Tuning a nanobody against a phage tail assembly protein

The target is a phage tail assembly protein from Aliarcobacter butzleri, or possibly one domain of it. The site combines helical surface, a little loop and the hydrophobic end of the chain shown. The binder is a 116-residue nanobody. Every structure and binding change described here is a computational prediction, not an experimental observation.

Target sequence: MNTTGSEKVKAYIGDMELEFETPLNVGGKEISKITLREPTVEDLEAVEHMESKLRQTYTIIANIGGFTVDEVRKFPSQVFMRLQEKVSPFLF

Starting nanobody: QLQLVESGGGLVQAGGSMRLSCAASGSISKYIMGWHRQAPGKQRELVAAINLVKAKYDDSVKGRFTISRDNTKNTVYLQMNSLKVEDTAVYYCARWDFWTDSADYWGQGTQVTVSS

Predicted complex (target, then binder):
Amino acid sequence: MNTTGSEKVKAYIGDMELEFETPLNVGGKEISKITLREPTVEDLEAVEHMESKLRQTYTIIANIGGFTVDEVRKFPSQVFMRLQEKVSPFLF
Amino acid sequence: QLQLVESGGGLVQAGGSMRLSCAASGSISKYIMGWHRQAPGKQRELVAAINLVKAKYDDSVKGRFTISRDNTKNTVYLQMNSLKVEDTAVYYCARWDFWTDSADYWGQGTQVTVSS
Repeated sequence: MNTTGSEKVKAYIGDMELEFETPLNVGGKEISKITLREPTVEDLEAVEHMESKLRQTYTIIANIGGFTVDEVRKFPSQVFMRLQEKVSPFLF
Repeated sequence: QLQLVESGGGLVQAGGSMRLSCAASGSISKYIMGWHRQAPGKQRELVAAINLVKAKYDDSVKGRFTISRDNTKNTVYLQMNSLKVEDTAVYYCARWDFWTDSADYWGQGTQVTVSS
């Protein structure tokens, strides 16, 4: 129940997208866009205890982007840098 | 160029409460934000940080301080309860960087003085 005069909030930030001028090859498949869904608390919990910030980051990208960890680990560095800028504000 | 302006500091008796605000000149919705403090003769230390979903706190303020944010107002808050004389410091709002665990933009600070 939400009362009149209470705080108004935006419940979702929304999906995060990265589009490519030249398709990215992922596991033999050409894609022109990566979509990362907004992480849930469950997604954050799944990576929270990892000691490596890099492992934490590529694991959450895999989970919310619909890739395997091995696929994300092989992304070009420029692609990874753009994706980590989108997800790192959800992490500690 | 992001600017951060703190307000709400002042004098308060021990055991009291105070709420600090930090107004940002631009959107903070995509950033980790934090509060630091610097007591006289001490180094600046992290008090609390808030990412897009949760907050973390220095052990000395857990259970007493609450960081929050209102992205529609580009504002970060620090609610301070059960204040102690040891909480006396200049409090700074900051934008945090995940990779370095440190601030990359700072406000000018607001003085909080807790009297016994």

Residues are numbered sequentially along each chain, without an antibody numbering scheme. At the start, the nanobody's first two binding loops, CDR1 and CDR2, meet target I13, L44, E48 and the stretch from P89 to F92. The third, CDR3, reaches the helices around target K53 and Q84. Each step mutates the running best nanobody and is compared with it.

Step 1. We look at K30R+N51G+F98Y. Predicted call: enhances binding. In CDR1, K30 only grazes target P89, whereas R30 rests on target I13 and hydrogen-bonds to the backbone of I13 and D15. In CDR2, G51 gives up asparagine's hydrogen bonds to the target backbone at F90 and L91. In CDR3, Y98 keeps the old ring's contacts and adds a hydrogen bond to target Q56. Binder I32 and W96 now reach target F92, though binder K54 loses its salt bridge to target E48. The gains seem to outweigh the losses, and all three mutations carry forward with shared credit.

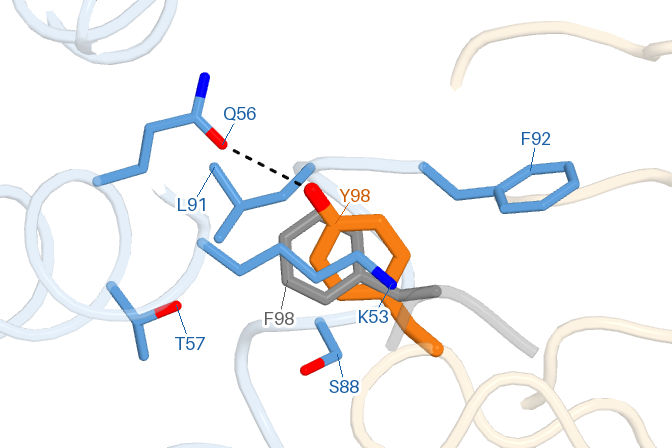
F98Y near target K53, Q56, S88, L91 and F92, with the old side chain gray, the new one orange and target residues blue. Throughout, dashed lines are the polar contacts of just the one model drawn; the discussion ignores those that don't recur across predictions.

Step 2. For K54D+W99F, the predicted binding outlook is strongly negative. The nanobody shifts position. Its residue 54 leaves target F92 for T68 and E71, putting a negative charge close to target D70. Binder W99 lies against target K53, L54, F80, M81 and Q84, but F99 meets only target A46. Charge repulsion and lost packing may both contribute. The running best stays.

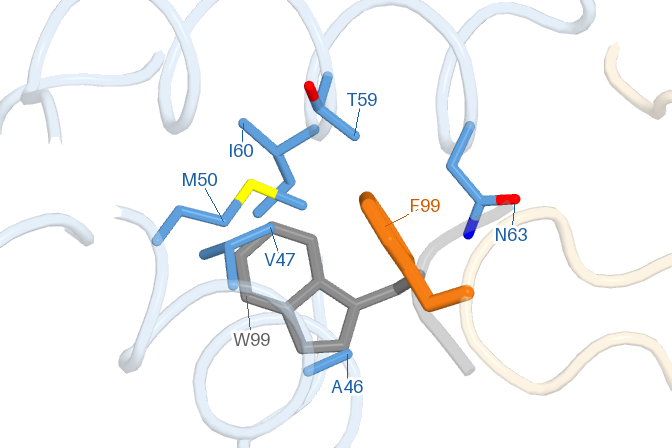
W99F with the old binder laid onto the new pose, near target A46, V47, M50 and I60.

Step 3. I32F+L52Y+V53M is likely a major setback for predicted binding. Between them, the original side chains cover target I13, P89, F90 and F92. The variant cannot be placed reliably, so its contacts are unknown, but larger residues may crowd this hydrophobic patch. None is kept.

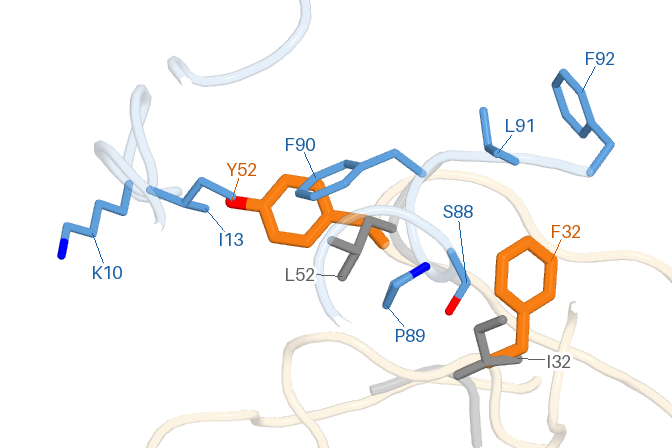
L52Y and I32F near target I13, P89, F90 and F92.

Step 4. Next comes K54N+D97N. Predicted call: greatly reduces binding. Binder K54 lies against target F92, while D97 in CDR3 has no stable target partner. No dependable arrangement emerges for the variant. Lysine's long carbon chain may suit the target ring, or D97 may support its own loop. Both mutations are dropped.

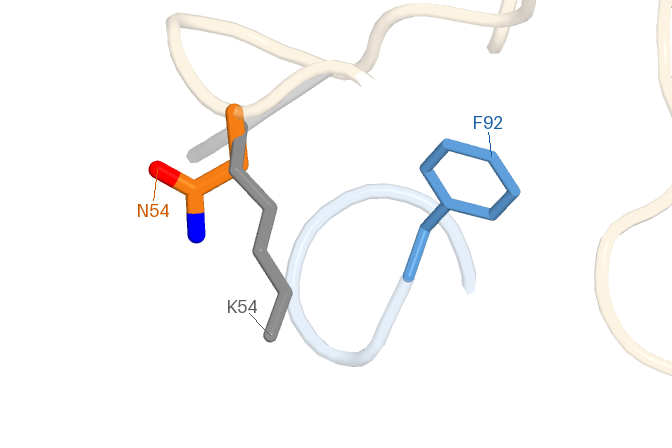
K54N beside target F92, with the variant laid onto the earlier design's pose.

Step 5. The modelled binding outlook for I32F+W99D is strongly negative. Binder I32 sits on target P89 and F92, and binder W99 spreads over the helical surface. The new placement is uncertain, but replacing a broad ring with a small charged group plausibly costs packing. I32F could also contribute, and neither is retained.

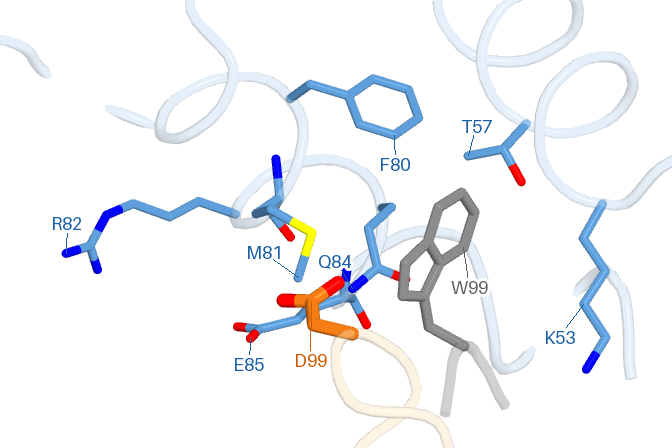
W99D laid onto the earlier design's pose, near target K53, F80, M81 and Q84.

Step 6. L52F+W99I is predicted to be a large setback. F52 still touches target I13, P89 and F90, but loses the backbone-to-backbone hydrogen bond that L52 makes with P89. I99 retains target K53 and Q84 while losing L54, F80 and M81. Staying hydrophobic is apparently not enough for this pair, and the running best holds.

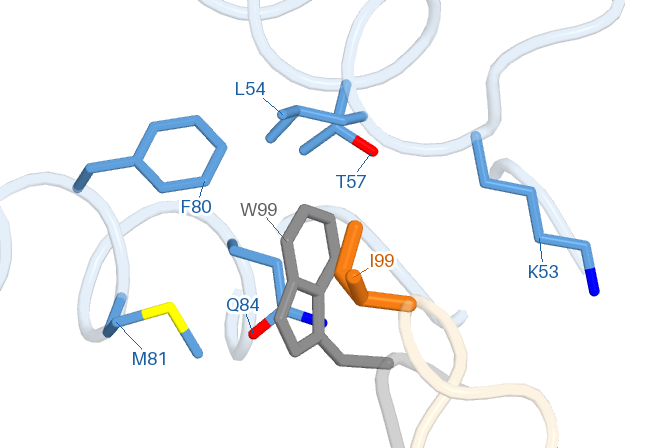
W99I among target K53, L54, F80, M81 and Q84.

Step 7. We look at S29L+Y98F. Predicted call: enhances binding. In CDR1, S29 only brushes target I13, while L29 packs against it, a natural match of two nonpolar side chains. Restoring F98 removes the hydrogen bond to target Q56 and the contact with F92, suggesting that the bond is dispensable. Binder V53 regains target L44, and binder W99 trades packing on target F80 and M81 for a hydrogen bond to Q84. Both mutations carry forward, their separate effects unknown.

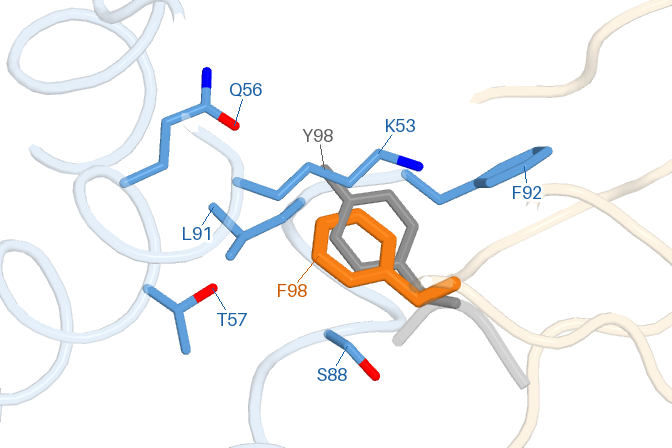
Y98F near target K53, Q56, S88, L91 and F92.

Step 8. For A49S+D101N, the computed binding outlook is strongly negative. Binder A49 touches target F92, and binder D101 forms a salt bridge with target K53. Serine makes the first position more polar, and asparagine removes the charge from the second. Either could matter, though there is no trustworthy pose to check. The pair is discarded.

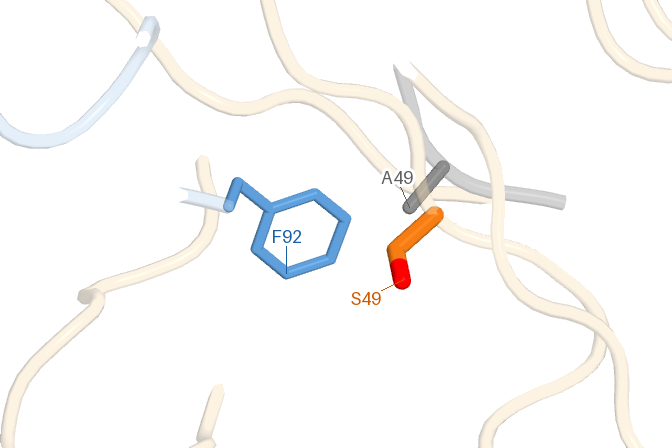
A49S beside target F92.

Step 9. L29G+F98I is likely a severe setback for predicted binding. Glycine removes the side chain that meets target I13, and isoleucine replaces the ring lying against target K53, S88 and L91. Lost packing is a reasonable inference, although the variant has no clear placement. The running best is unchanged.

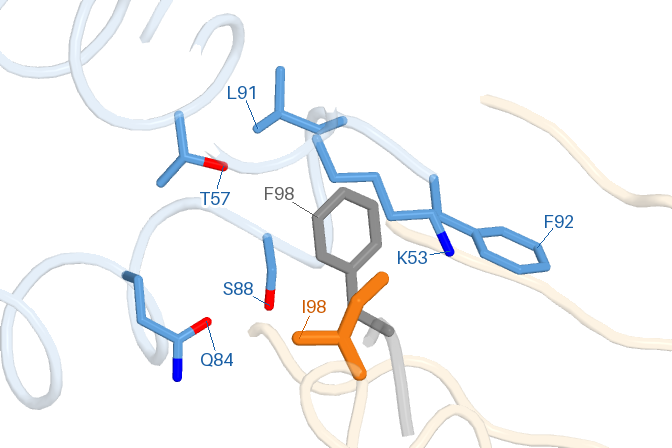
F98I laid onto the earlier design's pose, near target K53, S88, L91 and F92.

Step 10. Next comes M33L+W99Y. Predicted call: enhances binding. Y99 keeps packing on target K53 and Q84, loses L54 and the hydrogen bond to Q84, and adds T57 and S88, with a hydrogen bond to T57. A ring tipped with a hydroxyl seems well suited to this partly polar surface. Binder R30 also gains a salt bridge to target E85, and binder F98 regains target F92. Binder residue 33 makes no lasting contact before or after, but an indirect effect is possible. Both mutations join the running best.

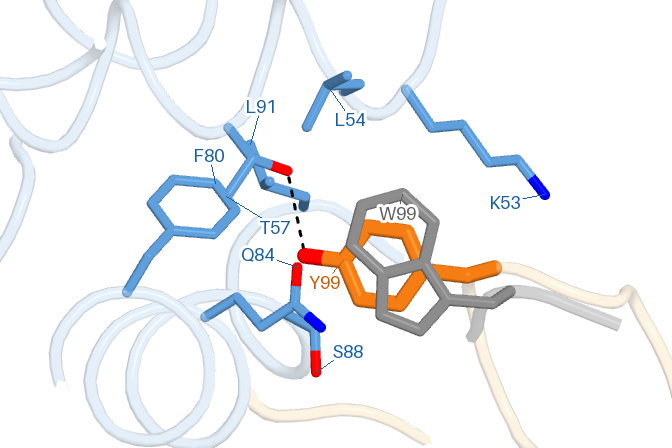
W99Y among target K53, L54, T57, Q84 and S88.

Step 11. The predicted binding outlook for Y31I+K54M+F98L is strongly negative. Binder Y31 only skims target P89, but binder K54 and F98 both press on target F92, with F98 also covering target K53, S88 and L91. Disturbing that cluster may be the cost, though the new contacts cannot be assigned. Nothing carries forward.

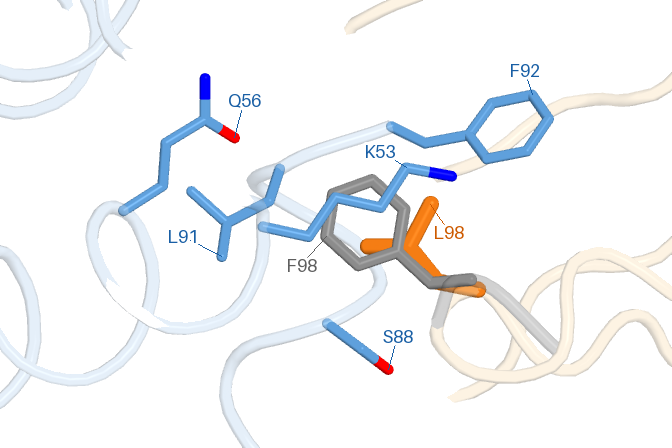
F98L near target K53, S88, L91 and F92.

Step 12. L52I+D101Y is expected to be a large setback. I52 preserves leucine's packing partners and its backbone hydrogen bond with target P89. Y101 touches target F92 but gives up the salt bridge to target K53. That lost charge pair is the obvious suspect, yet binder V53 also loses target L44, so L52I is not cleared. Neither is kept.

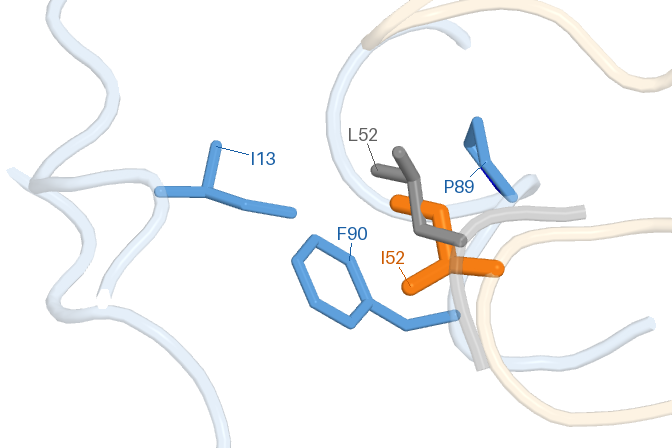
L52I against target I13, P89 and F90.

Step 13. We look at I32M+G51W+W96R. Predicted call: greatly reduces binding. Binder I32 and W96 both lean on target F92, and binder G51 sits just within reach of target P89 and F92. No reliable complex emerges. A bulky tryptophan may not fit here, and arginine brings charge to a hydrophobic contact. The running best stands.

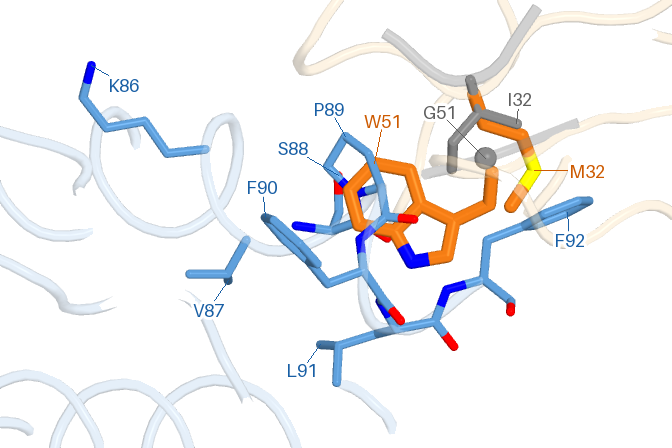
G51W and I32M laid onto the earlier design's pose, near target P89, F90, L91 and F92.

Step 14. For G51L+K56Q+D101Y, the modelled binding outlook is strongly negative. The mutations add bulk beside target P89, replace a lysine resting on target F92 and remove the charge that pairs with target K53. The resulting pose is unresolved. The outcome fits a role for that salt bridge without isolating it, and all three are dropped.

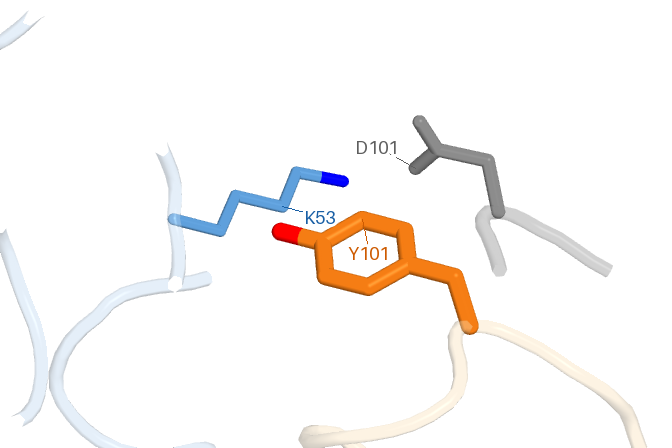
D101Y beside target K53, with the variant laid onto the earlier design's pose.

Step 15. L29V+I32V+Y99N is likely a major setback for predicted binding. Both valines keep their predecessors' target partners, I13 for V29 and P89 and F92 for V32. N99 hydrogen-bonds to target Q84 but loses K53, T57 and S88. Binder R30 also exchanges its salt bridge with target E85 for a hydrogen bond to the backbone of target D15. A small polar group probably cannot replace the ring's coverage. The variant is set aside.

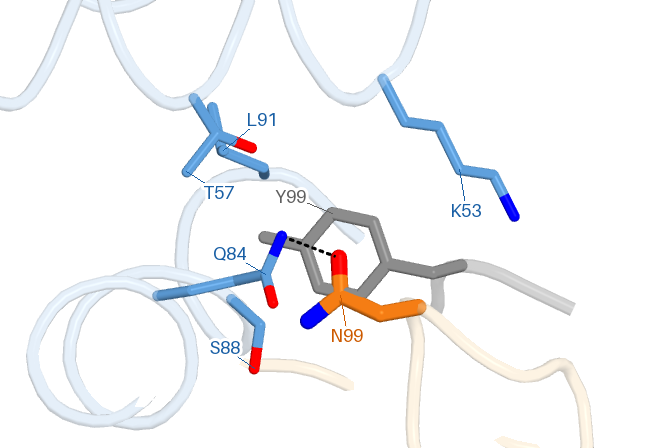
Y99N near target K53, T57, Q84 and S88.

Step 16. Next comes R30N+G51N+V53R. Predicted call: greatly reduces binding. N30 cannot form arginine's salt bridge with target E85, and R53 puts a long charged chain where valine meets target L44 and F90. N51 restores a starting residue that once hydrogen-bonded to the target, so it is harder to blame. With no credible placement, these explanations remain tentative, and the running best stays.

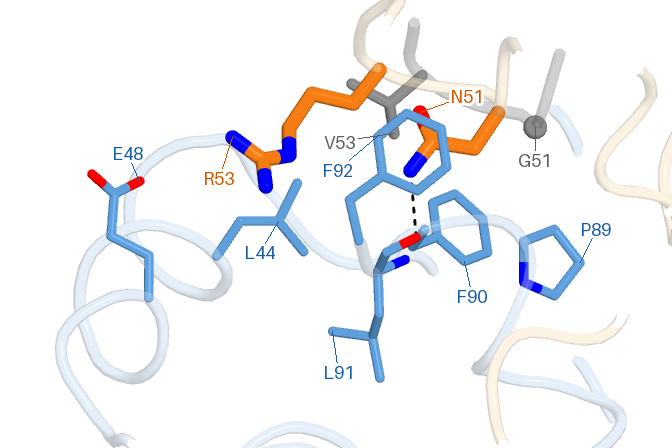
V53R and G51N near target L44, E48, F90 and F92.

The overall best is the design from step 10, which is predicted to bind far better than the start and has a confidently modelled interface. It carries S29L+K30R+M33L+N51G+W99Y.

Final nanobody: QLQLVESGGGLVQAGGSMRLSCAASGSILRYILGWHRQAPGKQRELVAAIGLVKAKYDDSVKGRFTISRDNTKNTVYLQMNSLKVEDTAVYYCARWDFYTDSADYWGQGTQVTVSS

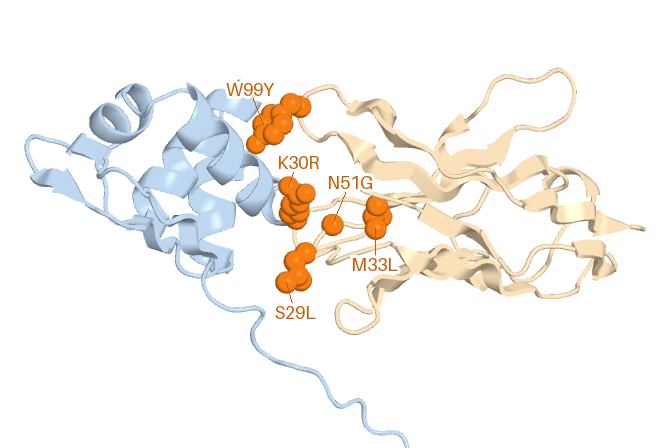
The final complex, with the target pale blue, the binder pale orange and side chains that differ from the start as orange spheres.

The predictions favor a binder that wraps the target's hydrophobic stretch from P89 to F92. Aliphatic side chains at binder I32, L52 and V53 cover target P89 and F90, with L52 adding a backbone hydrogen bond. Binder A49, K54, K56 and W96 gather around target F92, with a tiny G51 nearby, while binder L29 extends the nonpolar contact to target I13.

On the helices, the predictions favor aromatic rings at binder positions 98 and 99, with phenylalanine and tyrosine in the best design. Two charge pairs accompany them: binder D101 with target K53, and binder R30 with target E85. They disfavor losing those rings or charges, replacing binder K54, or putting bulky residues at binder positions 32 and 51 to 53. Because every step changes several residues, these preferences describe combinations more securely than any single mutation.